# Side-chain replacements in a nanobody against an EVE domain-containing protein

The target was an EVE domain-containing protein from Gammaproteobacteria.

Target sequence: MAVWLLKTEPGEFSIDDLAERGSDGEPWNGIRNYQARNFLREMQVGDLVLIYHSACATPGIVGLAEVIRDAYPDPDALNPESRYFDPKSHADNIRWSLIDVRFLQKYSAPLSLKAIKAEPSLGEMKLVNSSRLSVSPVTEAEYQTLCSLLHVDAMGNALD

Starting nanobody, numbered sequentially along the chain: QVQLQESGGGLVQAGSSLRLACAATGSIGILDFMGWYRQAPGKQRGMVAIIFNTGSTYYADSVKGRFTISRDNAKNTVYLQMNSLKPEDTATYYCHAIDFGGGVSRKDRAYYWGQGTQVTVSS

Predicted complex (target, then binder):
Amino acid sequence: MAVWLLKTEPGEFSIDDLAERGSDGEPWNGIRNYQARNFLREMQVGDLVLIYHSACATPGIVGLAEVIRDAYPDPDALNPESRYFDPKSHADNIRWSLIDVRFLQKYSAPLSLKAIKAEPSLGEMKLVNSSRLSVSPVTEAEYQTLCSLLHVDAMGNALD
Amino acid sequence: QVQLQESGGGLVQAGSSLRLACAATGSIGILDFMGWYRQAPGKQRGMVAIIFNTGSTYYADSVKGRFTISRDNAKNTVYLQMNSLKPEDTATYYCHAIDFGGGVSRKDRAYYWGQGTQVTVSS
Repeated sequence: MAVWLLKTEPGEFSIDDLAERGSDGEPWNGIRNYQARNFLREMQVGDLVLIYHSACATPGIVGLAEVIRDAYPDPDALNPESRYFDPKSHADNIRWSLIDVRFLQKYSAPLSLKAIKAEPSLGEMKLVNSSRLSVSPVTEAEYQTLCSLLHVDAMGNALD
Repeated sequence: QVQLQESGGGLVQAGSSLRLACAATGSIGILDFMGWYRQAPGKQRGMVAIIFNTGSTYYADSVKGRFTISRDNAKNTVYLQMNSLKPEDTATYYCHAIDFGGGVSRKDRAYYWGQGTQVTVSS
């Protein structure tokens, strides 16, 4: 079981919007960075996903989701009316991928980017070092530290 | 504006086949995501099969090898061929579609559900 982080702008699609999808889950489309796409292709069903709110007043980790469908071709790549259209993609070679995620938890106290940057053991986290990536891996050690700071167990349940 | 019209449900004996169809009507282009979900009484709605405008398909484990999803993009219609039906397949089958609206924003996305069609498989 691996852990990943997905960035989203809450004004576009928030943790609450994901929660409203319930068990149906949500296709996470629109990824157009090669490194991010390669990370999507590494994901497996059952992997955990931290949801990070960007481009807002208090950027931070706000919740937990799980991967419910492995990477598959992003249908927007072939749609000329999409802002994510890719004229180099063709029906037999779609260059971009997405995965589906399902809501698990909304954290009662989000973990701000400021707090993450203040923690020395998270200094090598890709969220900190590669801030332009919207999809990134989270190591087991980083995830344990994040869960400690959030006061949750590995499945996002609050600790006593 | 988009409406999903299901057809093909009914009462059949175990081992029989059924073919469901769902036509999307309205002022839209090709829907990015179409599929079938089912709900038995007292259970949560679950994915049965989905198909994208790219042709990629996904199936629930319980129907793999027995059900086949296909689509006709020119007609915005999705089909579910259900073979070797079992009493456990008894449910209301809902057509589902997602229009990404060319983006990732919640305000541009549209989620559509059909009214459902009953499939009953008797032993």

All structures and effects on binding were computed rather than measured.

## 1. Val104Arg

Val104Arg, in the nanobody's CDR3, was predicted to stabilize the complex greatly. The valine had rested against the target's Asn29 and Tyr84. Arginine kept both, reached Trp28 and Gly30 as well, and formed a hydrogen bond to the backbone of Asn29. Its length and polar tip probably let it use a surface that valine could not reach. This mutant became the parent, the design on which further replacements were made.

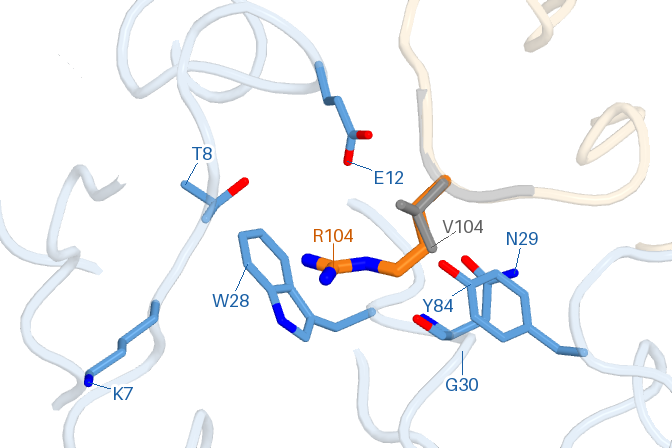
Val104Arg, with the old side chain in gray, the new one in orange and target residues, including Trp28, Asn29, Gly30 and Tyr84, in blue. Only one of the repeated predictions is pictured each time, with dashes for its possible hydrogen bonds; the discussion ignores those that don't recur across predictions.

## 2. Gly102Ser

For Gly102Ser, also in CDR3, the prediction was a large destabilization. The glycine backbone had been hydrogen-bonded to the target's Ser82 and Arg83, whereas serine only grazed that loop. The pose shifted, and the nanobody's Ile50 and Thr54 lost contact with the target's Arg69 and Ile94, respectively. Such a close backbone approach may need the small size or flexibility of glycine, which was retained.

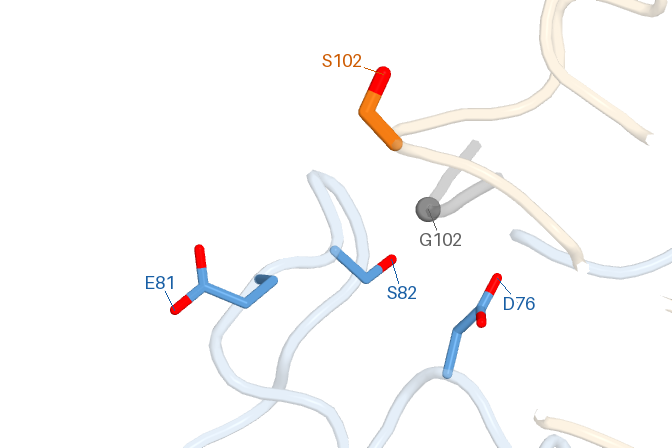
Gly102Ser beside the target's Asp76, Glu81 and Ser82.

## 3. Tyr111Leu

The CDR3 replacement Tyr111Leu was predicted to destabilize the complex severely and was dropped. In the parent, the tyrosine lay against the target's Arg21 and Glu26 and hydrogen-bonded to the glutamate. Leucine has neither the flat ring nor the hydroxyl, which may explain the loss, but the mutant could not be placed reliably on the target.

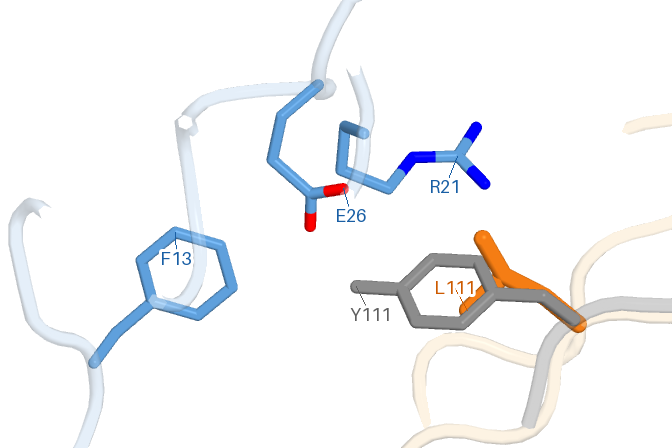
Tyr111Leu laid onto the parent's pose, with the target's Phe13, Arg21 and Glu26.

## 4. Tyr58Phe + Ser105Tyr

Together, Tyr58Phe + Ser105Tyr were predicted to stabilize the complex. In CDR2, the parent's Tyr58 leaned on the target's Arg69, while phenylalanine met both Arg69 and Tyr72. In CDR3, Ser105 had hardly reached the target's Glu12, but tyrosine lay against Glu12 and Arg83 and hydrogen-bonded to each. Either ring could have supplied the gain by covering more surface, and their shares could not be separated. Both were carried into the new parent.

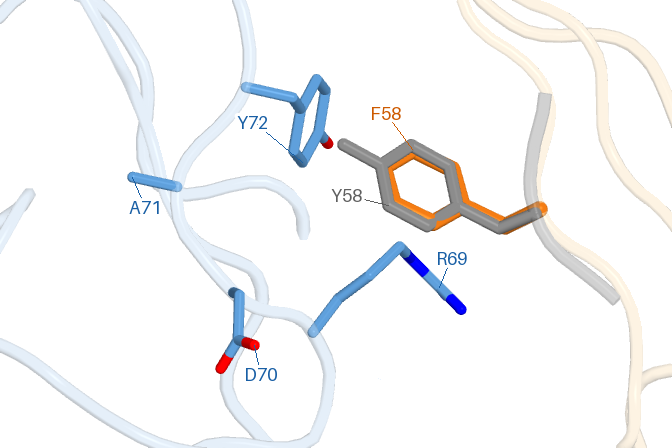
Tyr58Phe near the target's Arg69, Asp70, Ala71 and Tyr72.

## 5. Phe58Val + Arg106Gly

A large predicted destabilization followed Phe58Val + Arg106Gly, so the parent stood. Phe58 had covered the target's Arg69 and Tyr72. Arg106, in CDR3, had touched the target's Phe13 and Asp17 and paired its backbone with that of Glu12. The mutant gave no trustworthy pose. Both replacements removed bulk, and glycine may also have loosened the loop, but neither could be blamed alone.

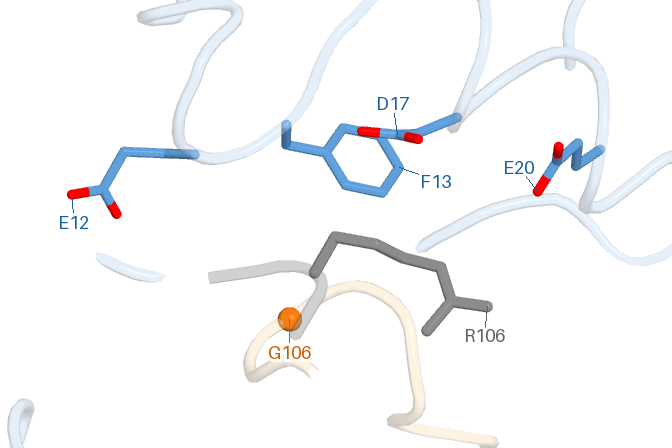
Arg106Gly with the target's Glu12, Phe13, Asp17 and Glu20.

## 6. Arg104Lys

Arg104Lys was predicted to destabilize the complex. The parent's arginine ran along the target's Trp28, Asn29 and Gly30. Lysine hydrogen-bonded to the Asn29 backbone but packed only against Trp28, and the nanobody's neighboring Tyr105 lost its hydrogen bond to the target's Glu12. Positive charge alone therefore seemed insufficient, and the broad, flat guanidinium group probably fitted this surface better. Arginine stayed.

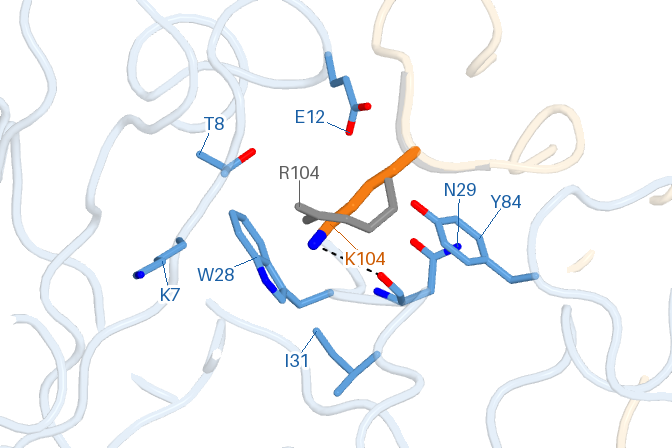
Arg104Lys among the target's Glu12, Trp28, Asn29 and Tyr84.

## 7. Phe58Ser

With Phe58Ser, the complex was predicted to be far less stable, and the mutant was set aside. The nanobody adopted a different pose, in which position 58 had left the target's Arg69 and Tyr72 and only brushed Leu78 and Ala91. A small polar side chain presumably could not replace a ring lying against the arginine and tyrosine, suggesting that this contact helped orient the nanobody.

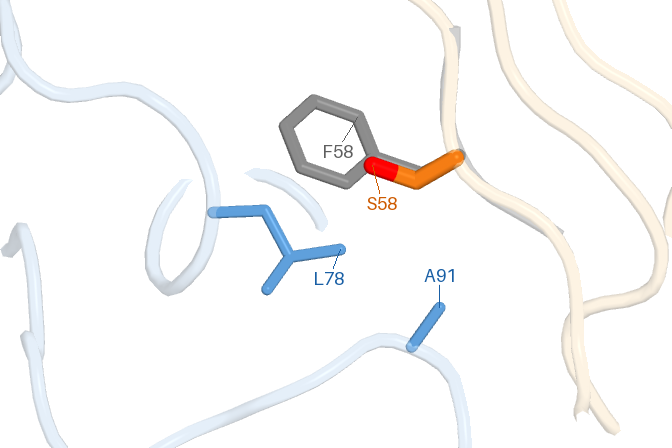
Phe58Ser, with the parent laid onto the new pose, near the target's Leu78 and Ala91.

## 8. Arg104Val + Tyr105Pro

Arg104Val + Tyr105Pro was predicted to destabilize the complex strongly and was not kept. Valine made only glancing contact where arginine had followed the target's Trp28 to Gly30. Proline gave up the tyrosine's hydrogen bonds to the target's Glu12 and Arg83 and sat against Phe13, Glu26 and Trp28 instead. Undoing the first mutant's gain probably contributed, and proline's constrained backbone may have reshaped the loop as well.

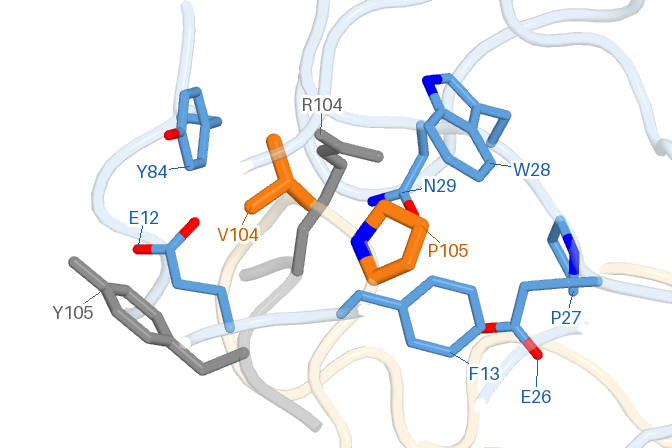
Arg104Val + Tyr105Pro with the target's Glu12, Phe13, Glu26, Trp28, Asn29 and Tyr84.

## 9. Gly102Asp + Arg104Thr

The pair Gly102Asp + Arg104Thr brought a large predicted destabilization, leaving the parent unchanged. Aspartate kept the backbone hydrogen bond to the target's Arg83 but lost the one to Ser82. Threonine left the target's Trp28 to Gly30 stretch and bonded to Arg83 through its backbone, while the nanobody's Tyr105 lost its hydrogen bonds. The result fitted the earlier preferences for glycine and arginine, without showing which mattered more.

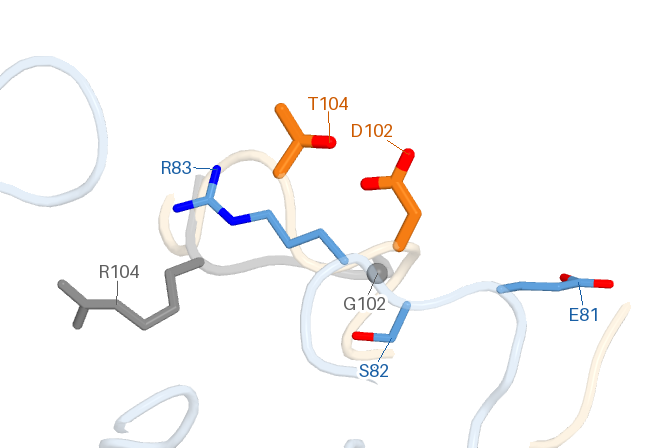
Gly102Asp + Arg104Thr, with the parent laid onto the new pose, beside the target's Glu81, Ser82 and Arg83.

## 10. Arg109Gln

Arg109Gln, in CDR3, was predicted to destabilize the complex greatly. Arginine had touched the target's Phe13, formed a salt bridge with Glu26, and hydrogen-bonded to Asn29 and the backbone of Pro27. The mutant settled in another pose, with glutamine making just a backbone hydrogen bond to the target's Arg21. A shorter, neutral side chain apparently could not sustain the network, and Arg109 was retained.

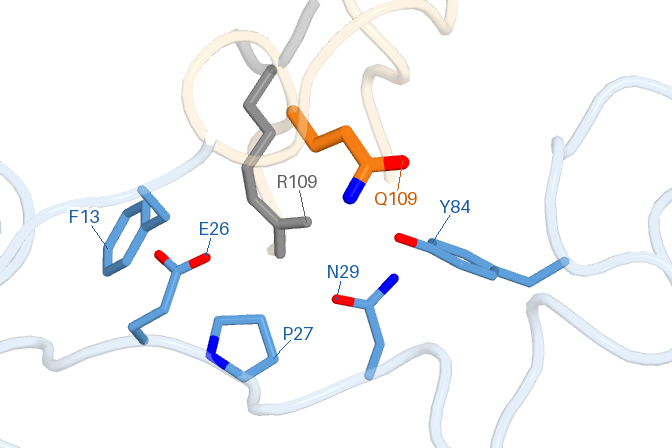
Arg109Gln near the target's Phe13, Glu26, Pro27 and Asn29.

## 11. Phe100Tyr + Tyr111Arg

Predicted stability fell sharply with Phe100Tyr + Tyr111Arg, and neither was carried forward. In the parent's CDR3, Phe100 nestled among the target's Pro27, Asn29 and Pro75, while Tyr111 engaged Arg21 and Glu26. An added hydroxyl might have crowded the first site, or the new arginine might have been repelled by Arg21. Without a dependable pose for the mutant, both ideas remained conjecture.

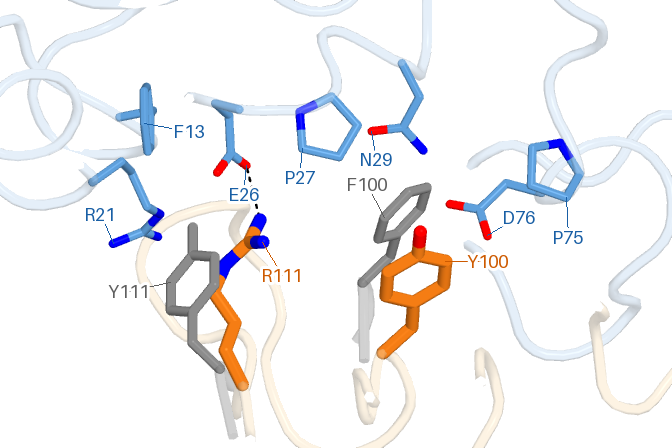
Phe100Tyr + Tyr111Arg with the target's Arg21, Glu26, Pro27, Asn29 and Pro75.

## 12. Phe52Val

Phe52Val, in CDR2, was predicted to stabilize the complex, and this mutant became the parent. Phenylalanine had contacted the target's Tyr72, whereas valine fitted against both Tyr72 and Pro75. The nanobody's Phe33, Ser56 and Phe100 also gained contacts with the target's Pro27, Tyr72 and Asp76, respectively. The smaller side chain may have let this face settle closer. That apparently outweighed losses in CDR3, where Gly103 and Arg104 let go of the target's Asn29, and Tyr105 lost its hydrogen bond to Glu12.

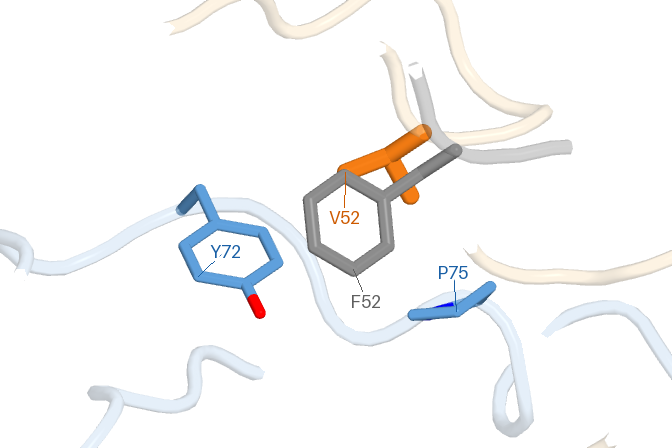
Phe52Val beside the target's Tyr72 and Pro75.

## 13. Tyr111Glu

Tyr111Glu was predicted to destabilize the complex heavily, so tyrosine stayed. No reliable pose emerged, but the replacement removed the ring that had lain against the target's Arg21 and Glu26, and would have put a negative charge near that glutamate. Since neutral leucine had also fared badly, loss of the ring and its hydrogen bond was a simpler explanation than repulsion alone.

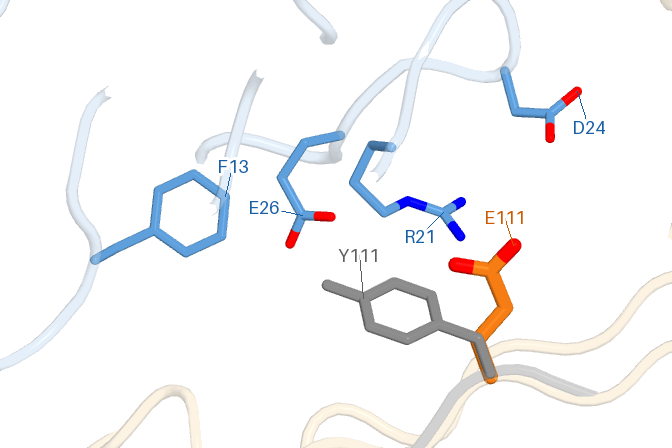
Tyr111Glu laid onto the parent's pose, with the target's Phe13, Arg21, Asp24 and Glu26.

## 14. Val52Leu + Thr54Ser

For the CDR2 pair Val52Leu + Thr54Ser, a large destabilization was predicted, and the parent was kept. Valine had fitted against the target's Tyr72 and Pro75, and threonine against Pro75 and Ile94. Their replacements only skimmed the surface, and the nanobody's Phe33, Ile50 and Ser56 lost contacts too. This patch may prefer compact, beta-branched side chains, although neither replacement was tested alone.

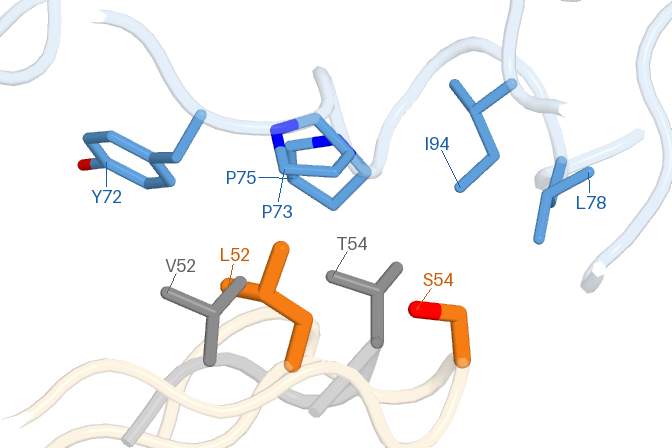
Val52Leu + Thr54Ser near the target's Tyr72, Pro73, Pro75, Leu78 and Ile94.

## 15. Phe33Tyr

Phe33Tyr, in CDR1, was predicted to leave stability essentially unchanged and was not adopted. The ring still met the target's Pro27, and tyrosine added hydrogen bonds to Arg69 and Asp100. Elsewhere contacts were traded: the nanobody's Arg104 gained the target's Trp28, for example, while Arg106 lost Glu26 and Trp28. Such losses, or the cost of stripping water from polar groups, may have offset the new bonds.

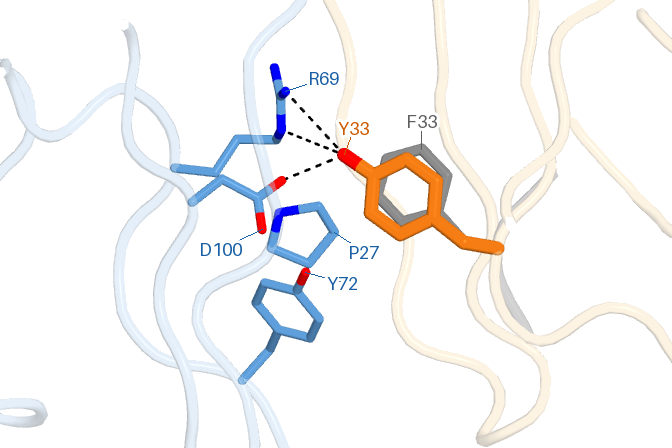
Phe33Tyr with the target's Pro27, Arg69, Tyr72 and Asp100.

## The resulting design and the target's preferences

The best design carried Phe52Val + Tyr58Phe + Val104Arg + Ser105Tyr. Its complex was confidently modelled and predicted to be far more stable than the starting one.

Final sequence: QVQLQESGGGLVQAGSSLRLACAATGSIGILDFMGWYRQAPGKQRGMVAIIVNTGSTFYADSVKGRFTISRDNAKNTVYLQMNSLKPEDTATYYCHAIDFGGGRYRKDRAYYWGQGTQVTVSS

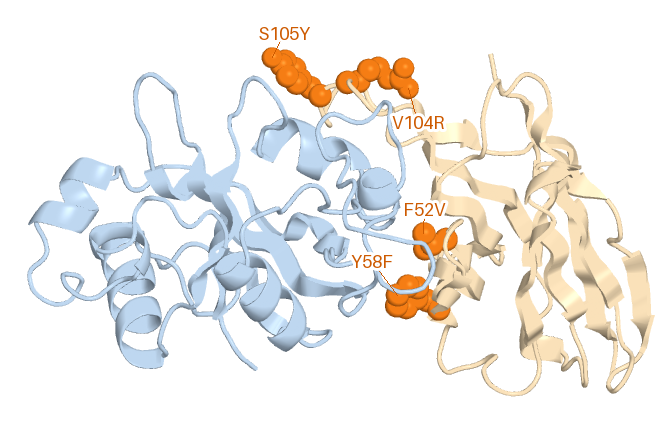
The whole final complex, with the target in pale blue, the nanobody in pale orange and the side chains that differ from the start as orange spheres.

In CDR3, the predictions favored Arg109 and Tyr111 around the target's Glu26, and Gly102 for a close backbone approach to the target's Ser82 and Arg83. They preferred arginine to valine or lysine at 104, although its contacts did not persist in the final model, where the nanobody's Arg106 lay against the target's Trp28. Tyrosine at 105, beside the target's Glu12, was favored as part of a pair with Phe58.

In CDR2, the predictions favored an aromatic ring at 58 against the target's Arg69 and Tyr72, and a compact valine at 52, alongside Thr54, over the target's Pro75. Position 33 in CDR1 accepted phenylalanine or tyrosine, so extra hydrogen bonds did not guarantee a gain. The predictions argued against adding a side chain at 102, losing the ring at 58 or 111, exchanging Arg109 for neutral glutamine, or giving up beta branching at 52 and 54 together.